# Reading an acyl carrier protein surface, one swap at a time

The residue to look at first is a serine, the one in the Asp-Ser-Leu motif where carrier proteins of this family carry their phosphopantetheine arm. The target here is the acyl carrier protein from Catenulispora, and the binder is a 92-residue minibinder that sits over that serine and the surface around it.

Target: MTTVTPGAAVTAAVHDHIVATYAPDTEAIPHDFDLLDGGVLDSLALVSLLAWIGRRFGLPVEDLDLDPRRLHSIADIADFIAANQP

Starting design: SKKAEEVREFFFIPGFMENLRKMTDEELRLLAFLLFPNGSGAFARLRREGKRAEIDKVIDEIADILKKAVADPNATADQVFDKVMEVLEAND

Predicted structure:
């Protein structure tokens, strides 16, 4: 049985998308930085990000037990992706 | 109510209508999907009962409210919130 953990490539892809889309003047965002409390995302941006995640990683996001209040950081998002990839 | 306050957090942001108008139909439906469980206990019950078509009907109704709001240059966040809450309360 293989452990389901986010690969570096998944984490980097999520990081690079968030920086490019929501914080383009920033070189990097720490993976544990709270994106909502830190002002990088608002509630609608988080929805748009989730739509992108579903498309990019092939996740049926509407079929998942999703609580957006648990997706505050890049690390949280990467963990979510790893837990729900086929 | 607590559910109304949770839904309000989606709407109580600067520039809500400006940003909503930039969203695709896919994103609007995902927003509706997130609003239903945060605003109504019926989602968990219907999901547990396997009533996917009934869940989809409520989500589609909310998504239609959002799409109509995007198309209406005079729509306000308060008006959209009120219409969404009517649907959620009717299905709670």
């Amino acid at each position: 049985m293989t452990t389901v953990t986010p690969g570096a490539a998944v984490t980097a892809a999520v990081h690079d998308h968030i920086v490019a889309t929501y914080a383009p003047d920033t070189e990097a965002i720490p993976h544990d930085f709270d994106l909502l409390d830190g002002g990088v995302l608002d509630s609608l941006a988080l929805v748009s990000l989730l739509a992108w995640i579903g498309r990019r990683f092939g996740l049926p996001v509407e079929d998942l037990d999703l609580d957006p209040r648990r997706l505050h950081s890049i690390a949280d998002i990467a963990d979510f992706i790893a837990a729900n990839q086929p | 109510s607590k559910k109304a306050e949770e839904v309000r957090e989606f709407f109580f942001i600067p520039g809500f209508m400006e940003n909503l108008r930039k969203m695709t139909d896919e994103e609007l439906r995902l927003l509706a999907f997130l609003l239903f469980p945060n605003g109504s206990g019926a989602f968990a019950r219907l999901r547990r009962e396997g009533k996917r078509a009934e869940i989809d009907k409520v989500i589609d109704e909310i998504a239609d409210i959002l799409k109509k709001a995007v198309a209406d240059p005079n729509a306000t966040a308060d008006q959209v919130f009120d219409k969404v809450m009517e649907v959620l309360e009717a299905n709670d």

The serine is target Ser43. Beside it lies a greasy strip made of the target's Leu44, Val47, Leu50, Ala51 and Val61. Around the strip is a polar rim: acidic Asp42, Glu62, Asp63, Asp65 and Asp67, with basic Arg55 and Arg69. The starting binder lays Leu30, Leu31 and Met23 over the strip, holds Ser43 through the backbone of Phe10, and reaches the rim with charged side chains.

Every structure and every binding effect below was worked out on a computer, by a model judging the interface, and none was measured. Whether any of these designs really binds is unknown. Each variant is built on the incumbent, the best design so far, and replaces it only if computed binding goes up.

## Helix 3 over the strip, and helix 5 behind it

Leu34→Tyr is a swap on binder helix 3, at the edge of the greasy strip. Computed binding stays level, so the starting design remains the incumbent. The binder's Leu34 rests against the target's Leu66 and Pro68; Tyr34 keeps Pro68 but trades Leu66 for Leu50. Tyrosine is bigger and carries a hydroxyl, yet still offers a largely nonpolar face, which probably explains why one contact can stand in for the other.

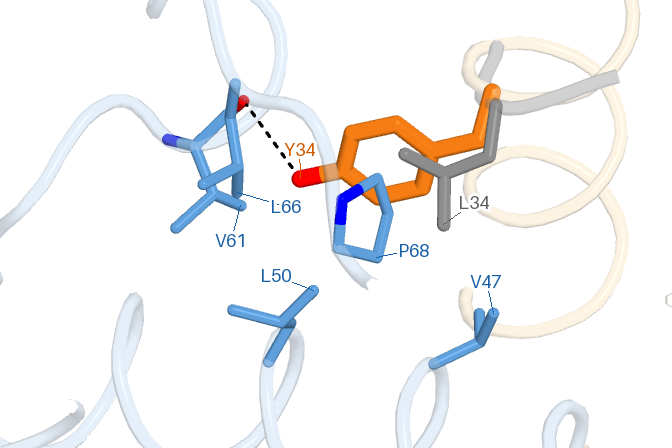
Close-up of Leu34→Tyr, with target residues Val47, Leu50, Val61, Leu66 and Pro68 drawn. Here and below, any dashes link polar atoms that lie close in one sampled model; the text goes by what most predictions agree on, which may be fewer bonds.

Ile59→Val trims one carbon from a side chain on binder helix 5. This variant is predicted to improve binding, and it becomes the incumbent. Neither Ile59 nor Val59 has a steady contact with the target, so any effect has to be indirect. Elsewhere, the backbone of binder Glu6 now hydrogen-bonds to target Arg69, and binder Phe10 lies against target Ser43 and Arg69. Binder Ile13 lets go of target Leu44. The contacts show these shifts but not why this swap would cause them.

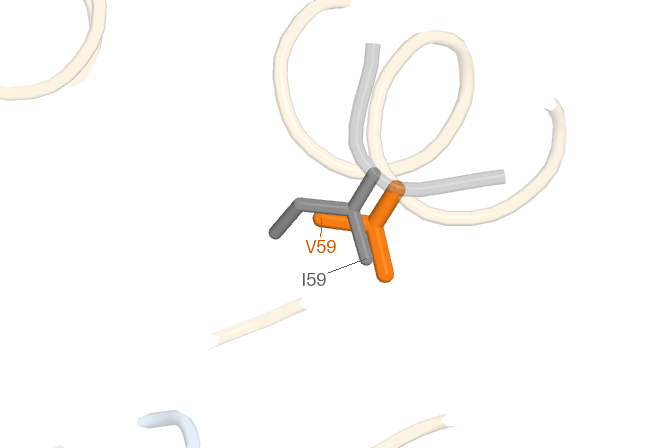
Close-up of Ile59→Val, where no target residue is close enough to be drawn.

## Helices 1 and 2 around Ser43 and Leu44

Phe11→Leu falls on binder helix 1, next to Phe10. Computed binding goes down, and the incumbent stays. Phe11 only grazes the target's Ser43, Leu44 and Pro68, and Leu11 has no steady contact at all. Leucine is smaller and not aromatic, so it likely covers less of this surface. The neighbors shift too: binder Phe10 and Asn38 both lose their contacts with target Arg69.

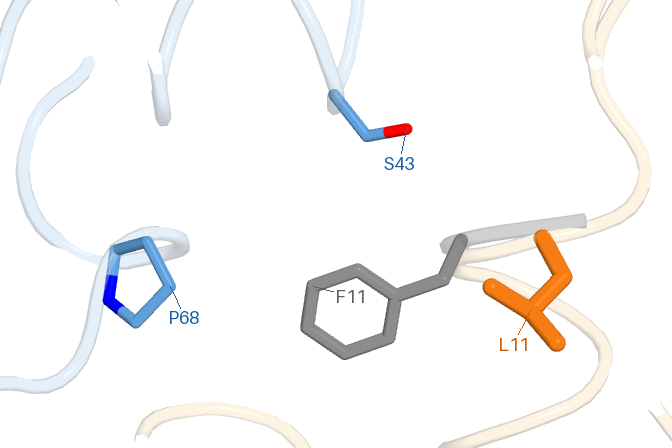
Close-up of Phe11→Leu, with target residues Ser43 and Pro68 drawn.

Asn19→His changes a polar residue on binder helix 2, near the start of the target's strip. The result is a tie, and the incumbent stays. Asn19 has only light contact with target Asp42 and Leu44, while His19 settles firmly against Leu44. In exchange, binder Met23 loses its own contact with Leu44. One contact gained against another lost may be why the total hardly moves.

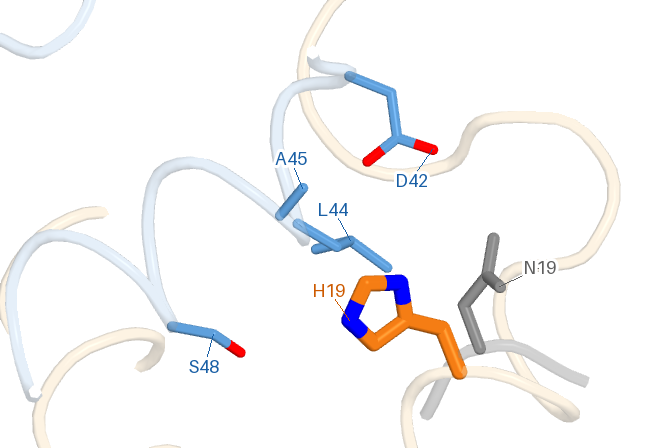
Close-up of Asn19→His, with target residues Asp42, Leu44, Ala45 and Ser48 drawn.

The next variant makes three swaps together: Phe10→Trp on binder helix 1, Asn19→Trp on helix 2, and Met23→Glu in the loop that follows. Computed binding drops sharply, and the incumbent stays. The two tryptophans do find partners. Trp10 reaches the target's Leu44 and Val47, and Trp19 touches both of those as well as hydrogen-bonding to Ser48 and to the backbone of Leu44. But Phe10 gives up its backbone hydrogen bond to Ser43 and its contacts with Pro68 and Arg69, and Glu23 abandons Leu44 and Val47, where Met23 had been. A charged side chain is a poor match for that greasy pair, which may be part of the trouble, though the three swaps can't be separated.

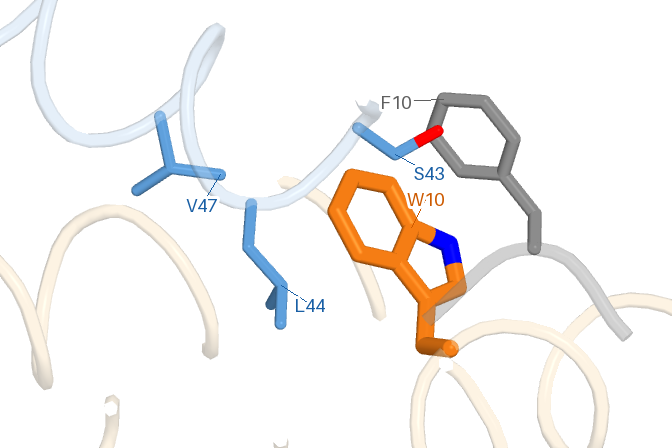
Close-up of Phe10→Trp, with the old binder laid onto the new pose and target residues Ser43, Leu44 and Val47 drawn.

## The far end of helix 3, from Arg69 to Glu62

Asn38→Gln lengthens a side chain at the end of binder helix 3 by one carbon and keeps the same amide. This variant is predicted to improve binding and becomes the incumbent. Both Asn38 and Gln38 hydrogen-bond to target Arg69, so the listed contact is the same before and after. The extra reach may suit the site better, but the contacts themselves don't show it.

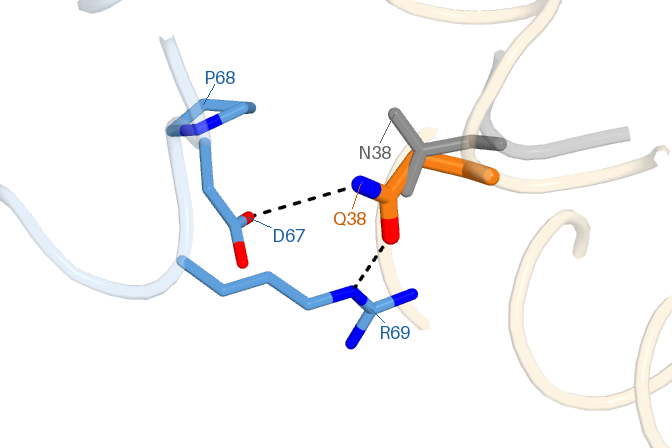
Close-up of Asn38→Gln, with target residues Asp67, Pro68 and Arg69 drawn.

Phe33→Ser exchanges a large aromatic for a small polar residue, also on binder helix 3. It costs a great deal of computed binding, and the incumbent stays. Phe33 lies against target Glu62; Ser33 hardly reaches it. The lost bulk is the likely reason. Binder Glu6 and Glu9 both gain salt bridges with target Arg69, but these don't make up the difference.

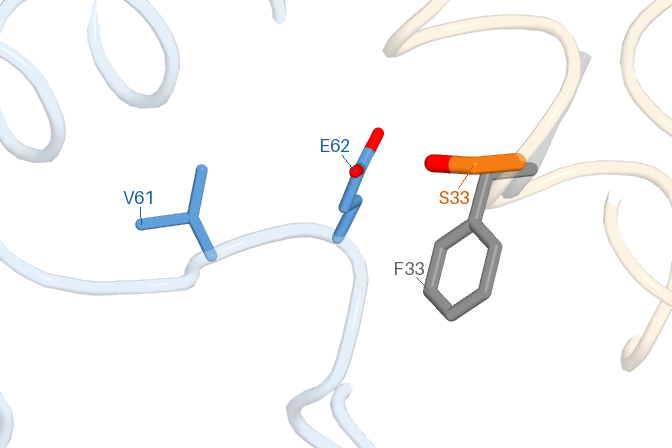
Close-up of Phe33→Ser, with target residues Val61 and Glu62 drawn.

Phe33→Ser comes back in a variant that also carries Ile13→Pro, in the loop after binder helix 1, and Pro37→Arg, near the end of helix 3. Together they are predicted to improve binding, and this variant becomes the incumbent. Pro37 had no steady contact. Arg37 forms a salt bridge with target Asp65 and hydrogen-bonds to the backbone of Glu62 and Leu64. Ser33 now rests against Glu62, while Pro13 swaps Ile13's contact with Asp42 for a light one with Ser43. A positive side chain suits this acidic edge, so Arg37 may well be what offsets the loss of Phe33, but Ile13→Pro was never tried apart from it.

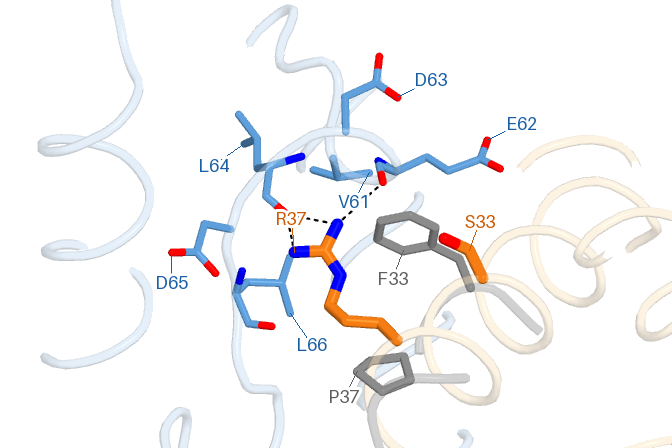
Close-up of Pro37→Arg and Phe33→Ser, with target residues Val61, Glu62, Asp63, Leu64, Asp65 and Leu66 drawn.

## Charges on helices 3 and 5

Arg52→Glu reverses a charge on binder helix 5. Computed binding is essentially unchanged, and the incumbent stays. Arg52 has a salt bridge with target Asp63, and Glu52, with the same charge as Asp63, has no steady contact. That the loss costs so little suggests the salt bridge adds little to the prediction.

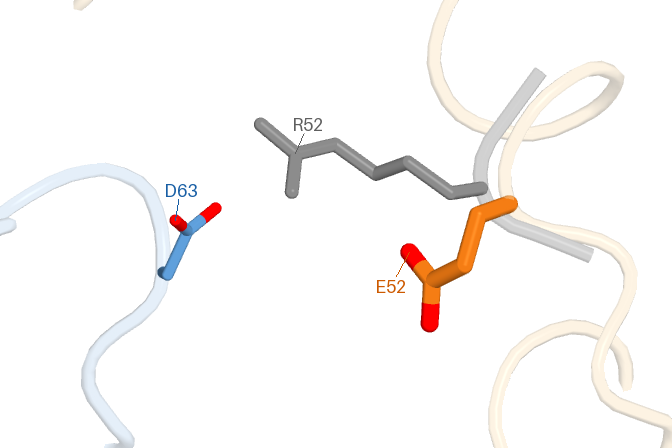
Close-up of Arg52→Glu, with target residue Asp63 drawn.

Glu27→Ser shortens a side chain and removes its charge, in the middle of binder helix 3. This is another tie, with no change of incumbent. Glu27 hydrogen-bonds to target Ser48 and sits against it; Ser27 keeps the touch and loses the hydrogen bond. Meanwhile binder Glu26 moves closer to target Ala51 and Arg55, which may help cover the loss.

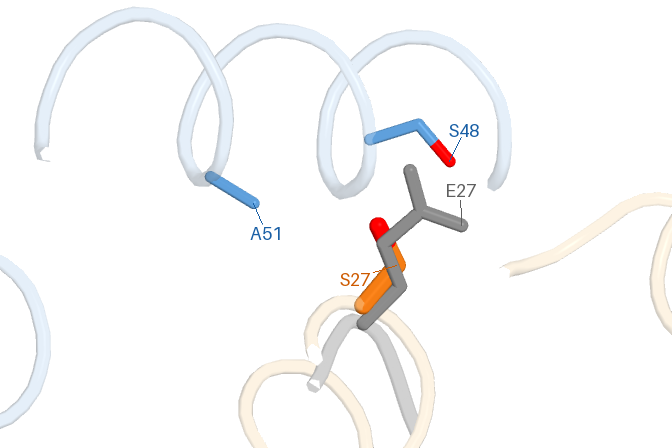
Close-up of Glu27→Ser, with target residues Ser48 and Ala51 drawn.

Arg52→Lys returns to helix 5 and keeps the positive charge. Computed binding again stays put, as does the incumbent. Lys52 makes the same salt bridge with target Asp63 that Arg52 did, so like has replaced like.

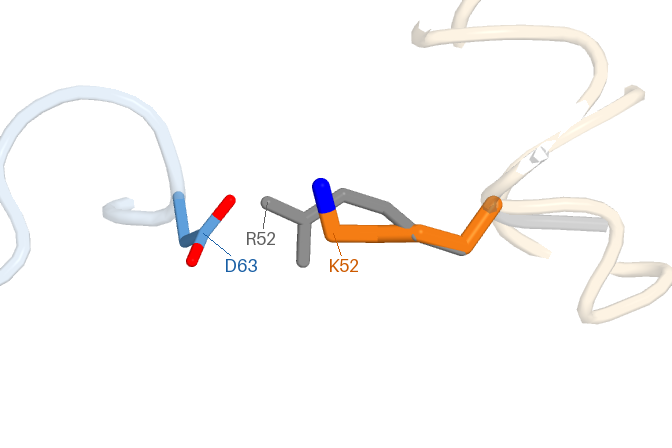
Close-up of Arg52→Lys, with target residue Asp63 drawn.

## The middle of the strip and its two ends

Here three swaps arrive at once: Asn19→Ala on binder helix 2, with Glu27→Gln and Leu30→Lys on helix 3. Computed binding falls steeply, and the incumbent stays. Before the swaps, Leu30 is the most buried-looking contact of the set, lying against the target's Val47, Leu50, Ala51, Val61 and Glu62. Asn19 and Glu27 hold Asp42 and Ser48 by hydrogen bonds. Afterward the model can't place the binder with any confidence, so there are no new contacts to read. Putting a charged lysine into a greasy patch is the likeliest culprit, but the variant doesn't isolate it.

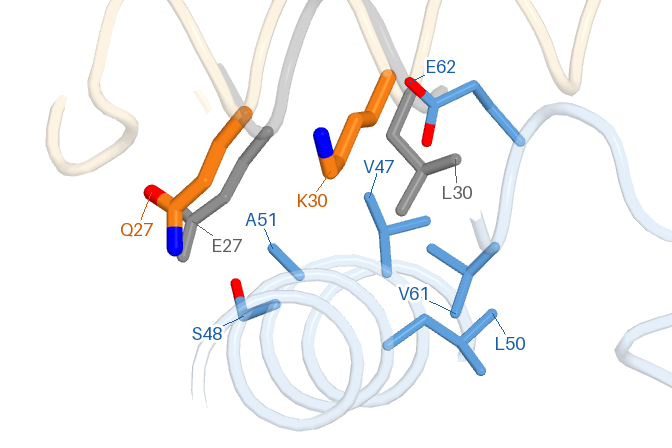
Close-up of Leu30→Lys and Glu27→Gln, with target residues Val47, Ser48, Leu50, Ala51, Val61 and Glu62 drawn.

Glu6→Lys reverses a charge on binder helix 1. The prediction doesn't register a real difference, and the incumbent stays. Glu6 has a salt bridge with target Arg69, while Lys6, positive like Arg69, only skims it. As with Arg52, a salt bridge at the rim seems to be worth little by itself.

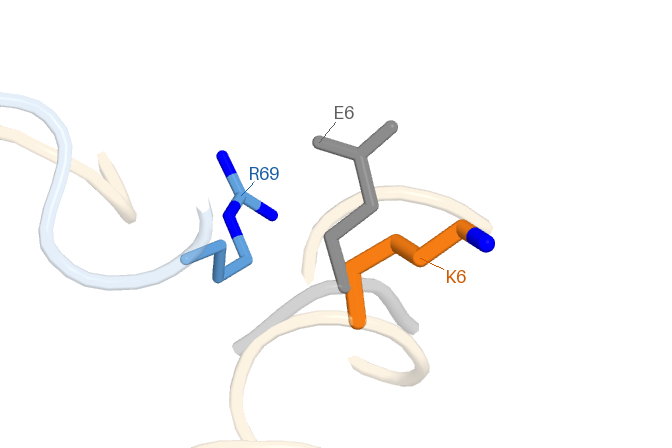
Close-up of Glu6→Lys, with target residue Arg69 drawn.

Another triple follows: Leu20→Gln on binder helix 2, Gln38→Trp on helix 3 and Arg52→Tyr on helix 5. Computed binding goes down by a wide margin, and the incumbent stays. Gln20 has a weaker hold on target Leu44 than Leu20 had. Trp38 touches Asp67 and Pro68 but loses the hydrogen bond to Arg69, and Tyr52 loses the salt bridge with Asp63. Position 52 has already tolerated losing that bridge, so suspicion shifts to the other two, where polarity and size have changed. Nothing here separates them.

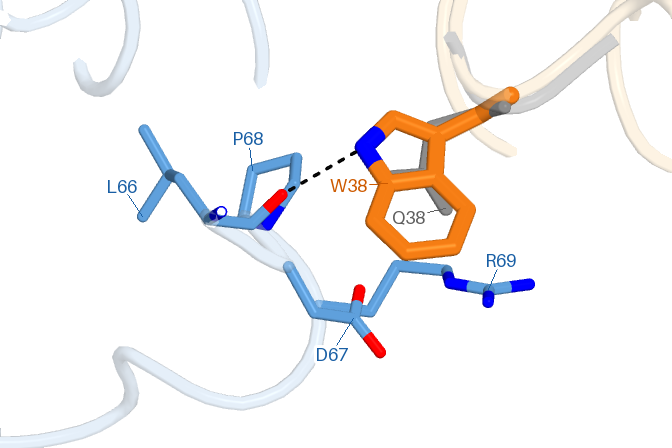
Close-up of Gln38→Trp, with target residues Leu66, Asp67, Pro68 and Arg69 drawn.

## The acidic edge and the Asp42 corner

Arg47→Val removes a charged side chain from binder helix 4. Computed binding comes out even, and the incumbent stays. The side chain of Arg47 hydrogen-bonds to the backbone of target Asp63, and Val47 on the binder has no steady contact. Binder Gln38 picks up the backbone of target Leu66 and a touch on Asp67, which may compensate.

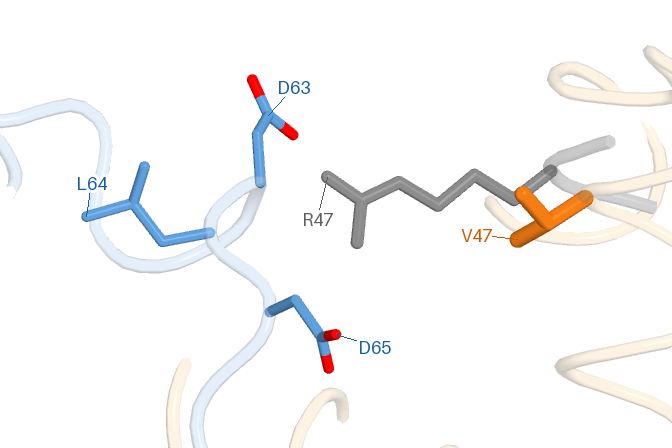
Close-up of Arg47→Val, with target residues Asp63, Leu64 and Asp65 drawn.

Glu6→Trp, Arg37→Leu and Arg52→Lys go in together, on binder helices 1, 3 and 5. This variant is predicted to impair binding, and the incumbent stays. Leu37 keeps only loose contact with the target's Leu64, Asp65 and Leu66, where Arg37 had a salt bridge and two backbone hydrogen bonds. Trp6 leans on Arg69 in place of Glu6's salt bridge. Since Arg52→Lys is harmless alone, the loss probably comes from position 37, position 6 or both. An uncharged leucine can't answer the acidic edge as arginine does.

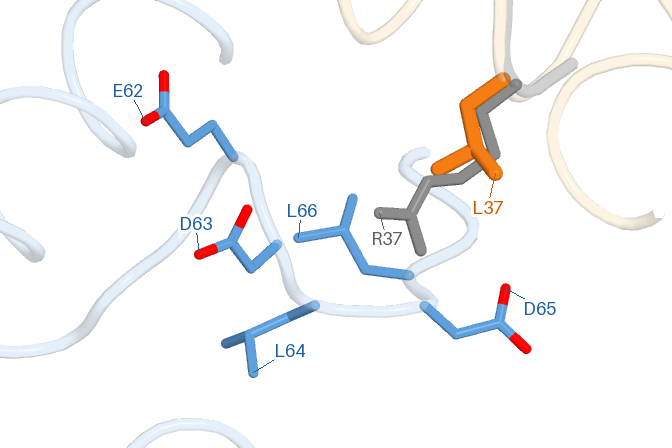
Close-up of Arg37→Leu, with target residues Glu62, Asp63, Leu64, Asp65 and Leu66 drawn.

Asn19→Arg brings a positive charge to binder helix 2, close to target Asp42. Computed binding goes down, and the incumbent stays. Arg19 turns Asn19's hydrogen bond with Asp42 into a salt bridge and still touches Leu44, so its own contacts look sound. The losses are next door: binder Leu20 and Met23 let go of Leu44, and Phe11 lets go of Pro68. The longer side chain may be disturbing those greasy neighbors.

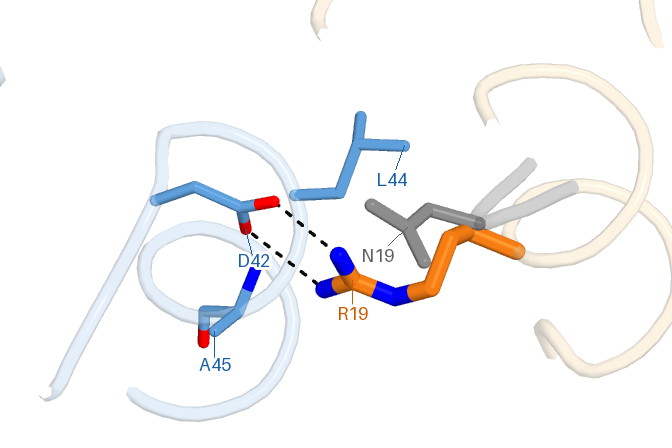
Close-up of Asn19→Arg, with target residues Asp42, Leu44 and Ala45 drawn.

Arg47→Tyr tests an aromatic on binder helix 4. Computed binding is flat once more, and the incumbent stays. Tyr47 loses the hydrogen bond to the backbone of target Asp63, just as valine did, and finds no steady contact of its own. That bond looks dispensable in the prediction.

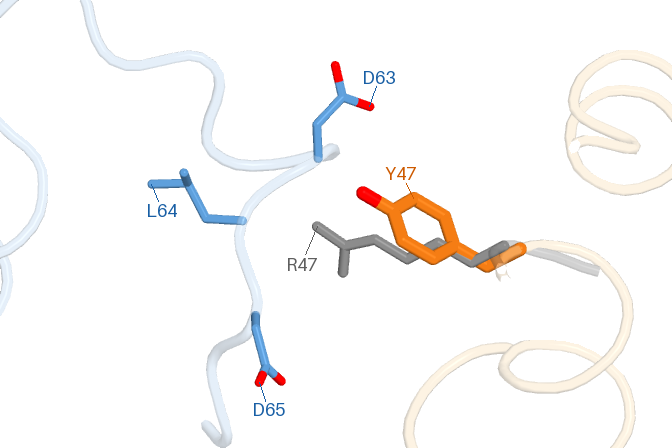
Close-up of Arg47→Tyr, with target residues Asp63, Leu64 and Asp65 drawn.

The best design overall is therefore the incumbent that carries Ile13→Pro, Phe33→Ser, Pro37→Arg, Asn38→Gln and Ile59→Val. Its computed binding is far above that of the starting design.

Final design: SKKAEEVREFFFPPGFMENLRKMTDEELRLLASLLFRQGSGAFARLRREGKRAEIDKVVDEIADILKKAVADPNATADQVFDKVMEVLEAND

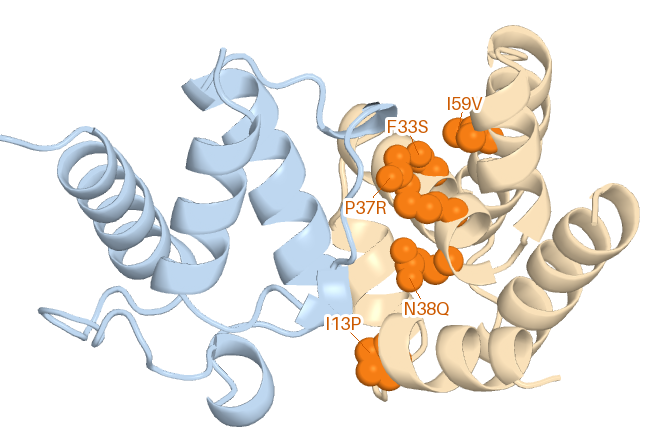
The whole final complex, with the target in pale blue, the binder in pale orange and the side chains that differ from the start as orange spheres.

## What this target wants from a binder

The predictions favor a greasy center. Binder Leu30, Leu31, Met23, Leu20 and Phe16 cover the target's strip from Leu44 to Val61, and the steepest losses include variants that put a charged or polar side chain at 30, 23 or 20. Each of those came with other swaps, so the lesson is likely, not proven. Position 34 is more relaxed and accepts tyrosine as well as leucine. Beside Ser43, phenylalanine at 11 does better than leucine, and that swap was tested alone.

At the end of helix 3, glutamine at 38 is favored over asparagine, and tryptophan there appears only in a losing triple. Arginine at 37 suits the acidic edge formed by target Glu62, Leu64 and Asp65: it arrives in a gain and leaves in a loss, though never alone. Serine at 33 is costly by itself and acceptable only alongside the swaps at 13 and 37.

Other rim contacts matter less than they look. Positions 6, 27, 47 and 52 each lose a salt bridge or hydrogen bond in a single swap with no clear change, so they are reasonable places to adjust other properties of the binder. Position 19 needs more care: asparagine and histidine come out alike, but arginine is worse despite its salt bridge with Asp42. A new charge pair is a poor bargain if the greasy contacts beside it loosen.